Researcher: The target is bacterial ribosome-binding factor A: MESNRQKKISKILQQDLADILQGAARKGGLKGIIISVSKVSVTTDLSIAKVYLSVFPSGKADEILAGIKANTPLIKHEVSQRTKNQLRRTPNFMFFIDDSLDYIEKIDKSLKGIDNPINP

The starting binder is a nanobody, numbered sequentially along its chain: QVQLVESGGGMVQPGGSLRLSCAASGFTLRGFIMSWVRRAPGKGPEWVSTIIEIFNLTSYADSVKGRFTISRDNAKNTLYLQMNSLKPEDTALYYCATDGFSPTSGMDHWGQGTQVTVSS

Folding the sequences together gives this model.
């Protein structure tokens, strides 16, 4: 069970990470790609934050995750600038894909009857 | 001092190829979102391509997709645009531009441009 402090930090980090990643996607002109932070889980000692990402379409997830992992120091720096009045230290990030988006993607594809992002 | 210097432009026949270079000095390209933008005679700026290192992705305007390839060499601190199957409508002054990692930063720096002329 997470403490109230862990829940607060997780919410702060989720909001900041979502803003950073969505901002980079907008600046990069990524059309038809949605990157979101579905969950952040901070360890009890507050040193590590596990970040679960949802990527639509799911076929882009591996490439995007690899880029985010390679740029973790830049992401941590951006988060630390945003949270310096709230956190003394920003946790180290570990990034993972949240696979539940595959189910949602299948429903959206059926409803829209268009894009086929799984089978390019 | 931050500088971007484009080169590799010239006159070429339709169907030809050119490789543009953008040498950066005063900062490292690593981690930046980098773009090519062009300005045809009598027209406003048109976005061409972006490389988004944080997501390990590239994106292209529909008009150049499949013909142009953006790349970077971080060791040489240089951005490239390989242009194949050139058409007269590709005639323009081509600029490279940086965009900071932060979602609140705009395009921070522009080069002077390199002229590409495609005519028979």

Modeller: All structures and outcomes here are computed predictions, not laboratory measurements.

Researcher: The first step makes N56G and D99E in the binder. N56 in CDR2 only grazes target E63 and G67, while D99 in CDR3 rests against target K27 and forms a salt bridge with it. What happens?

Modeller: The pair is expected to reduce affinity, and the variant has no reliable pose. Glutamate keeps the charge, so its extra length may fit poorly beside K27, though the glycine could also be responsible.

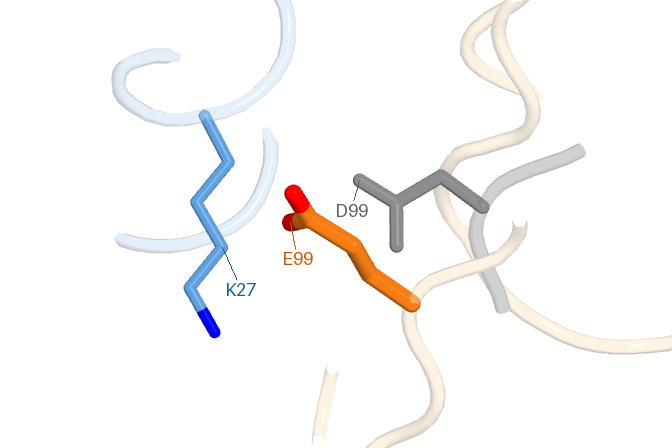
Binder edit D99E beside target K27, with the old side chain gray, the new one orange and the target blue. Throughout, dashed lines are the polar contacts of just the one model drawn; the discussion ignores those that don't recur across predictions.

Researcher: What about D99A with S105Y? Besides the D99 salt bridge, this involves S105, which brushes the same target lysine.

Modeller: Computed binding goes down, with no dependable placement of the binder. Removing the charge that pairs with K27 is a plausible cost, as is adding a bulky ring nearby.

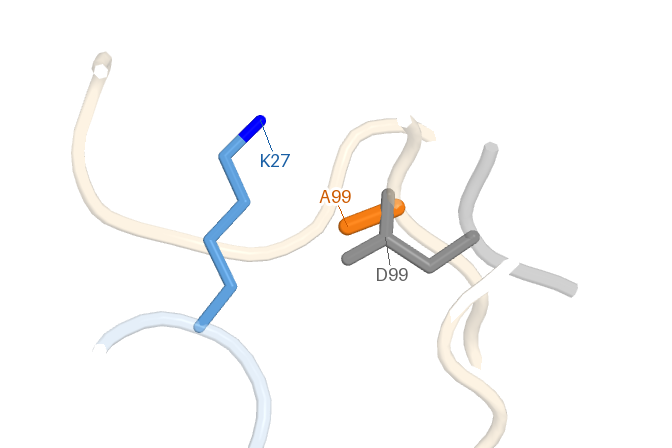
Binder edit D99A beside target K27.

Researcher: Next, I54M accompanies D99E. I54 in CDR2 lies against target I75 and shares a backbone hydrogen bond with target I68.

Modeller: This is predicted to be deleterious, so the starting design remains the parent sequence. The new contacts are uncertain. Flexible methionine may fill the site less well than branched isoleucine, but D99E confounds that reading.

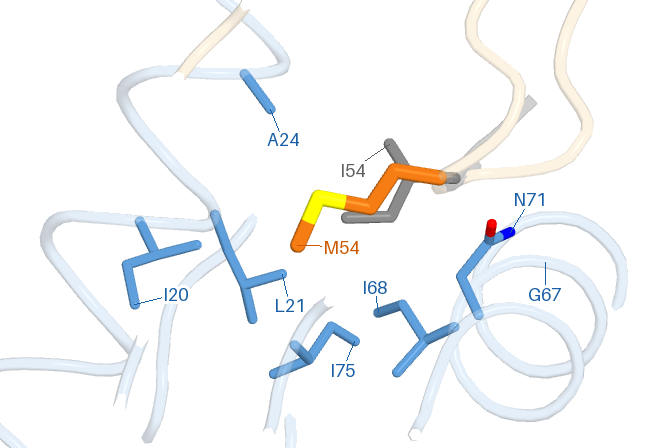
Binder edit I54M among target I20, L21, A24, I68 and I75.

Researcher: And L57F with T104I? L57 in CDR2 touches target L30, E63 and I64, whereas T104 in CDR3 has no lasting contact.

Modeller: Together they are expected to reduce affinity. No trustworthy pose emerges, so crowding by the larger ring at 57 is only a guess.

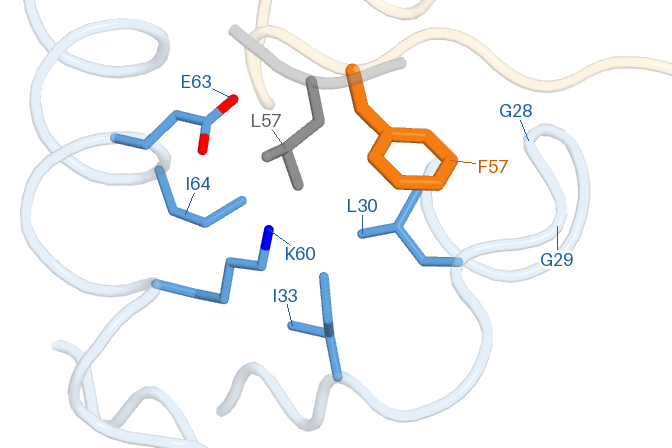
Binder edit L57F near target L30, E63 and I64.

Researcher: Now take F101Y and P103E in CDR3. F101 sits against target I20, L74, I75 and E78, and P103 skims target K27 and R82.

Modeller: Computed binding goes up, and both edits enter the parent sequence. Y101 contacts target A24 and E78, while E103 meets target Q22 and G23, despite the like charge of D19 nearby. Binder E53 gains target L74, and binder L57 loses target I64. The hydroxyl may suit the polar edge of this hydrophobic patch, or removing proline may let the loop settle differently.

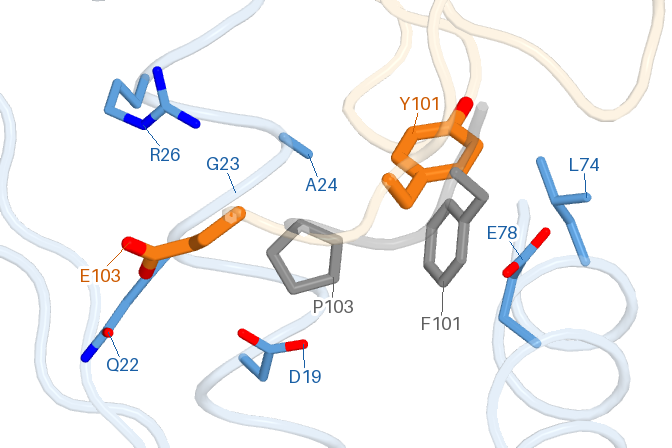
Binder edits F101Y and P103E near target D19, Q22, G23, A24 and E78, with the old binder laid onto the new pose.

Researcher: Suppose N56G returns with T104S. N56 now lightly touches target G67 and N71, and T104 still lacks a steady partner.

Modeller: The combination is predicted to be beneficial, and both edits are kept. The contacts are essentially unchanged and don't explain the gain. It does suggest that D99E was the liability in the first step, although the background differs.

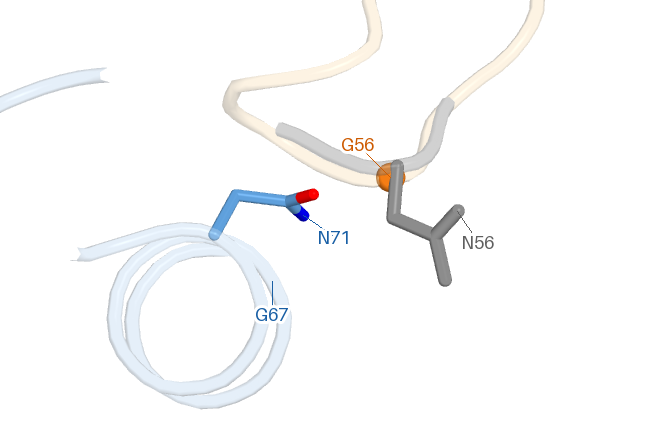
Binder edit N56G beside target G67 and N71.

Researcher: How do I54H and G100W fare? I54 nestles against target A24, L74 and I75, and the backbone of G100 hydrogen-bonds to target K27.

Modeller: They are expected to reduce affinity greatly, and no convincing pose remains. Histidine puts a polar ring on a hydrophobic surface, while tryptophan adds bulk and restricts the backbone near K27. Either could disrupt the fit.

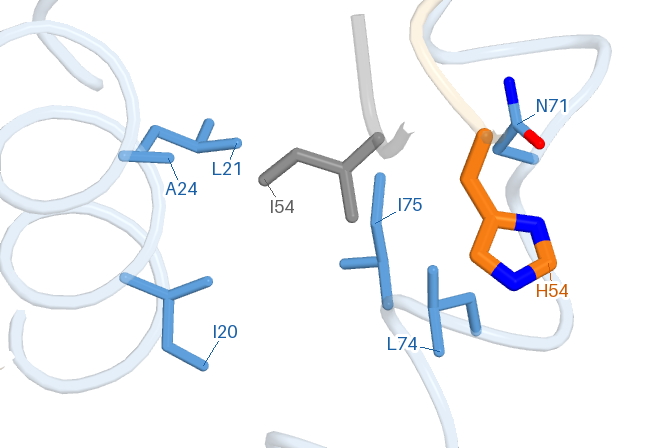
Binder edit I54H near target I20, A24, L74 and I75, with the variant laid onto the earlier design's pose.

Researcher: The next step pairs I33L with F55L. Binder I33 in CDR1 touches target A24 and K27. F55 in CDR2 sits among target L21, A24, A25, L30, I35 and I68.

Modeller: Computed binding goes up sharply, making this the parent sequence. L33 keeps K27, and L55 keeps A24, I35 and I68. Binder R30 gains target L74 as I54 loses it, and Y101 reaches target I20. A smaller hydrophobic side chain at 55 may let neighbouring loops seat better, though the credit could equally belong to L33.

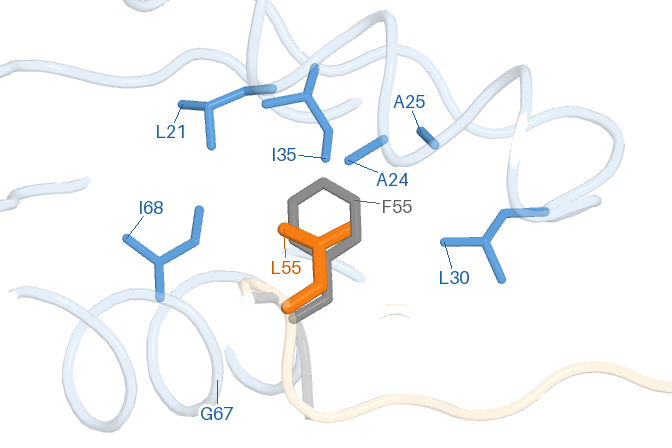
Binder edit F55L among target L21, A24, A25, L30, I35 and I68.

Researcher: What follows from L33D and G56H? L33 leans on target K27, and G56 just reaches target G67 and N71.

Modeller: That pair is predicted to be strongly deleterious, with no reliable structure of the complex. Aspartate might seem a natural partner for lysine, but leucine probably contacts the lysine's hydrocarbon stem, which a short, charged group would cover poorly. Histidine may also strain the CDR2 turn.

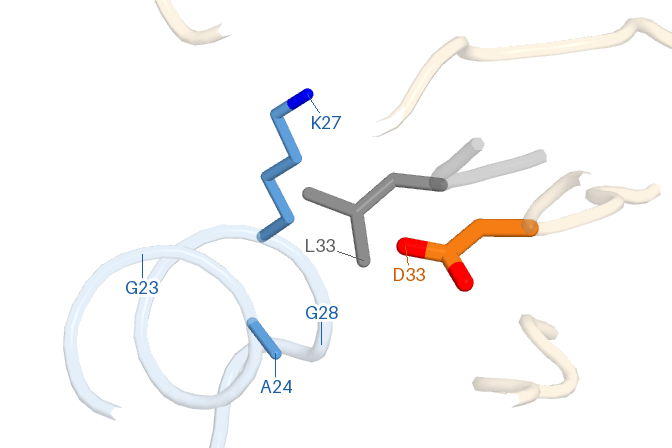
Binder edit L33D near target G23, A24, K27 and G28.

Researcher: Consider Y101F with S105R. Y101 contacts target I20, A24 and E78, and S105 now hydrogen-bonds to target K27 through backbone and side chain.

Modeller: Computed binding goes down. F101 keeps A24 and E78 and adds a backbone hydrogen bond with A24, but loses I20. R105 finds no stable partner, and binder L55 shifts from target A24 to A25. Arginine may be unwelcome beside the positive K27, so the missing hydroxyl cannot be singled out.

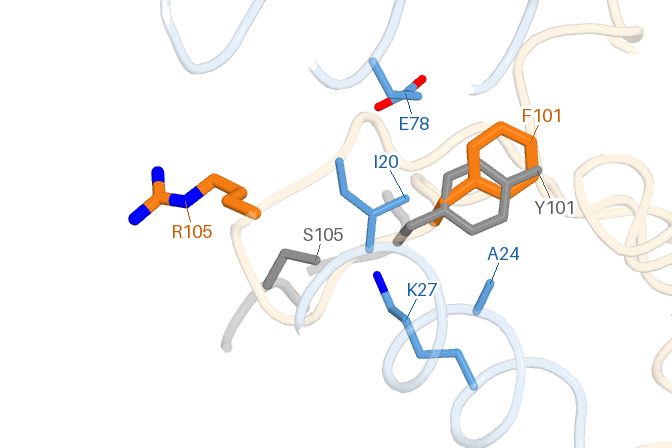
Binder edits Y101F and S105R with target I20, A24, K27 and E78.

Researcher: Another step changes CDR3 with D99S, S105D, G106D and M107R. D99 has its salt bridge to target K27, S105 hydrogen-bonds to that lysine, and G106 and M107 make no consistent contact.

Modeller: The set is expected to enhance affinity, and all four edits carry forward. R107 forms a salt bridge with target E78, although D105 also lies near that negative charge. S99 only grazes K27. Binder L55 gains target A25, and binder L57 loses target L30. The new bridge may compensate for the old one, so D99 appears dispensable in this setting.

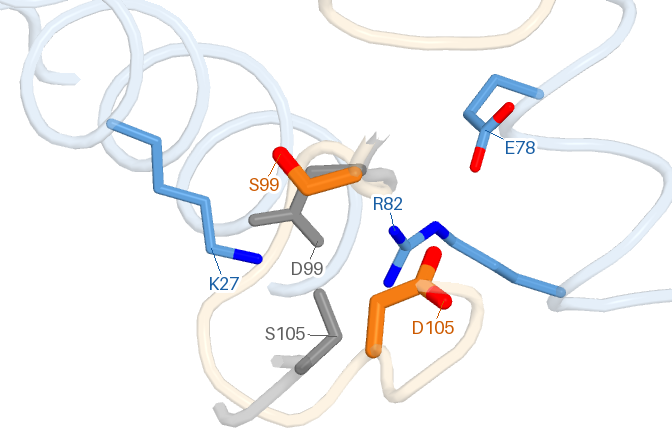
Binder edits S105D and D99S with target K27, E78 and R82.

Researcher: What about L55M and Y101I? L55 fits against target A24, A25, I35 and I68, and Y101 against target I20, A24 and E78.

Modeller: These are predicted to be deleterious. M55 gains target L21 but loses A24 and I68, while I101 keeps I20 and E78 and trades packing against A24 for a backbone hydrogen bond. Binder L33, L57 and S102 pick up target A24, L30 and I20, respectively. Those additions apparently fail to offset a poorer shape match at 55, 101 or both.

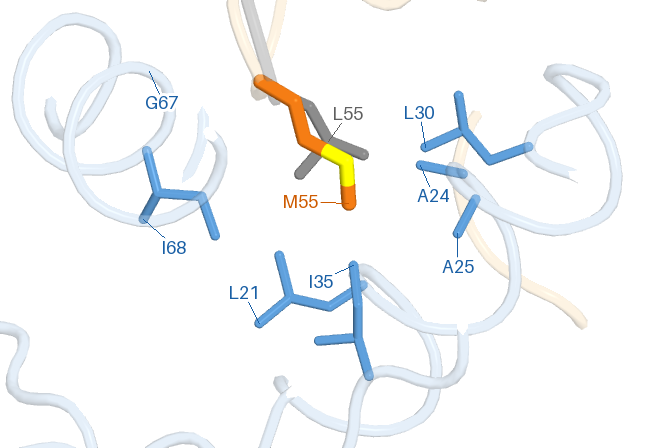
Binder edit L55M among target L21, A24, A25, I35 and I68.

Researcher: Then come F32Y, L33V, E103P and R107L. F32 has no steady partner, and L33 touches target K27. E103 now lies against target R26 in a salt bridge, and R107 pairs with target E78.

Modeller: Computed binding goes down steeply. V33 still touches K27, but Y32, P103 and L107 make no lasting contact. Framework residue W47 loses target G29, and binder S59 loses its hydrogen bond to the backbone of target G28. The missing salt bridges are a likely cause, though valine may contribute.

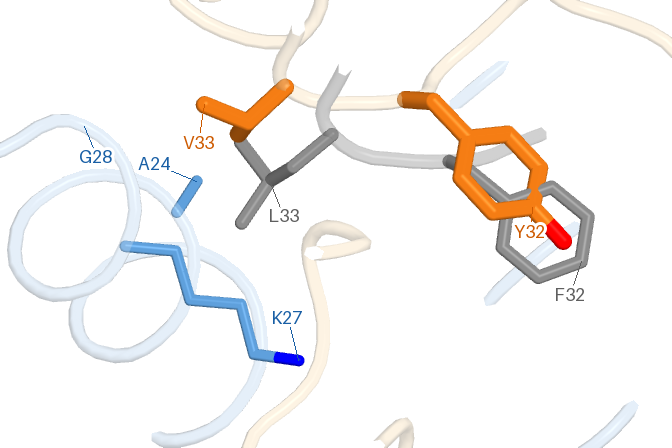
Binder edits L33V and F32Y with target A24, K27 and G28.

Researcher: And if L33V comes with only E103D? That shortens the side chains contacting target K27 and R26 while preserving their chemistry.

Modeller: This too is expected to reduce affinity greatly. V33 retains K27 and D103 retains the R26 salt bridge, yet binder R30 loses target L74 and W47 again loses target G29. Shorter side chains may keep their partners only by shifting the binder. L33V is common to both steps, making it a suspect, but neither isolates it.

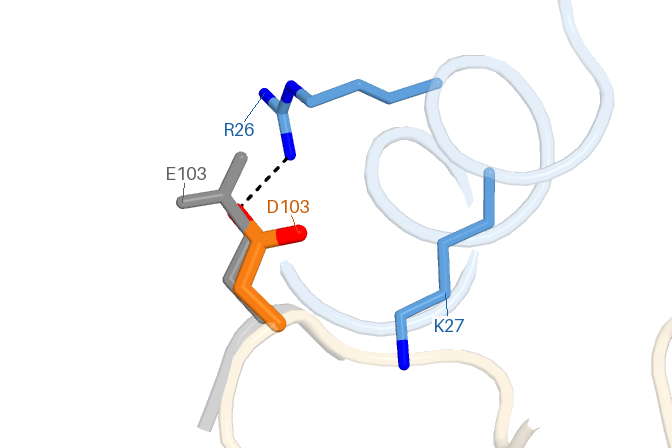
Binder edit E103D beside target R26 and K27.

Researcher: Next are I54A and L57F. In the parent sequence, I54 contacts target I20, A24, L74 and I75, while L57 rests on target E63.

Modeller: They are predicted to be highly deleterious. A54 merely brushes target G67, I68, N71, L74 and I75. F57 covers target L30, E63 and I64, but binder W47 loses target G29. Alanine probably leaves a gap between the target's helices that wider contact at 57 cannot make up for.

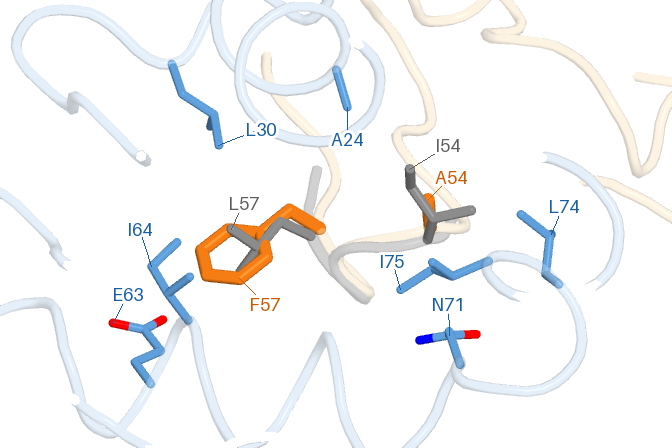
Binder edits I54A and L57F with target A24, L30, E63, I64, L74 and I75.

Researcher: How about L55K with L57W? L55 occupies the pocket lined by target A24, A25, I35 and I68, with L57 over at target E63.

Modeller: Computed binding goes far down, and the binder cannot be placed with confidence. Burying lysine's charge in a nonpolar pocket is probably costly, and tryptophan may add crowding.

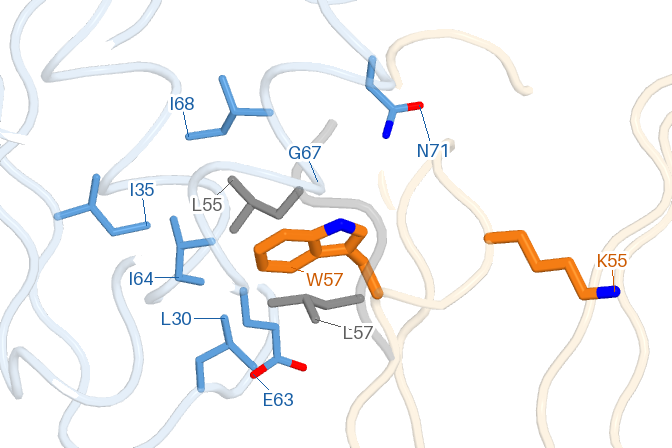
Binder edits L55K and L57W near target L30, I35, E63, I64 and I68, with the variant laid onto the earlier design's pose.

Researcher: Suppose L55K, in that same pocket, comes with R30K instead. Binder R30 in CDR1 lies against target L74.

Modeller: Again the pair is expected to reduce affinity severely, leaving no credible pose. Since R30K is conservative, the recurring lysine at 55 is the likelier cause.

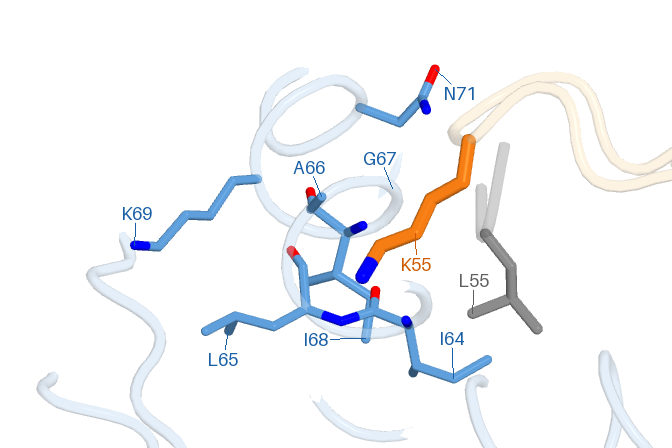
Binder edit L55K near target I64, G67, I68 and N71, with the variant laid onto the earlier design's pose.

Researcher: What do I54R and S102W do? I54 contacts target I20, A24, L74 and I75. S102 hydrogen-bonds to target R82 and, through its backbone, to target K27.

Modeller: They are predicted to be strongly deleterious, and the new contacts cannot be resolved. Arginine brings charge to a hydrophobic site, and tryptophan replaces a small hydroxyl group with a large ring. Both could contribute.

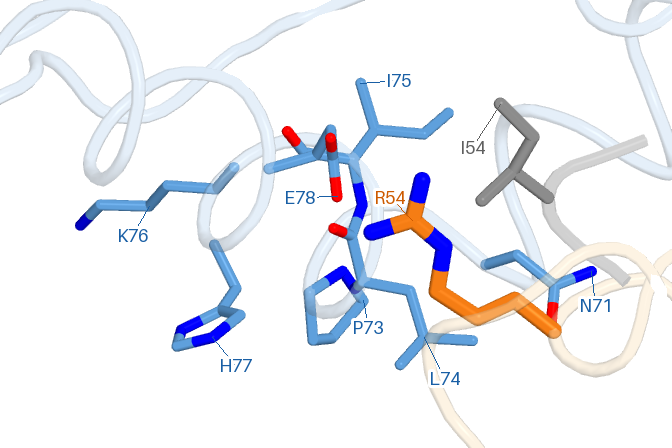
Binder edit I54R near target N71, L74, I75 and E78, with the variant laid onto the earlier design's pose.

Researcher: Which design comes out best overall?

Modeller: It carries I33L, F55L, N56G, D99S, F101Y, P103E, T104S, S105D, G106D and M107R. Together these are expected to enhance affinity greatly over the start, and the interface is predicted with confidence.

Its sequence is: QVQLVESGGGMVQPGGSLRLSCAASGFTLRGFLMSWVRRAPGKGPEWVSTIIEILGLTSYADSVKGRFTISRDNAKNTLYLQMNSLKPEDTALYYCATSGYSESDDRDHWGQGTQVTVSS

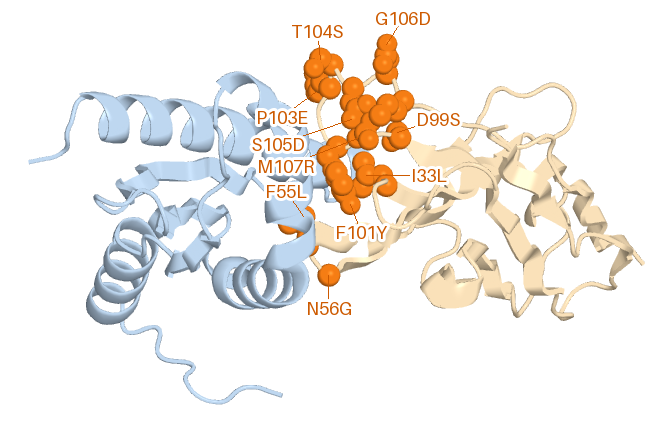
The whole final complex, with the target pale blue, the binder pale orange and side chains that differ from the start as orange spheres.

Researcher: So what does this target want from a binder?

Modeller: The predictions favor a hydrophobic centre on CDR2, with isoleucine at 54 against target I20, A24, L74 and I75, and leucine at 55 against target A24, A25, I35 and I68. Beside it, they favor leucine at 33 on target K27 and tyrosine at 101 spanning target I20, A24 and E78. CDR3 supplies the polar rim: small G100 and S102 hydrogen-bond to target K27, S102 also reaches target R82, and E103 and R107 pair with target R26 and E78, respectively.

They disfavor charged or polar groups at 54 and 55, alanine at 54, methionine at either, shorter side chains at 33 and 103, and bulky aromatics at 57, 100 and 102. Because the edits always come in combination, each preference is an inference. Overall, the predictions favor snug aliphatic side chains in the centre, with complementary charges of sufficient reach around the edge.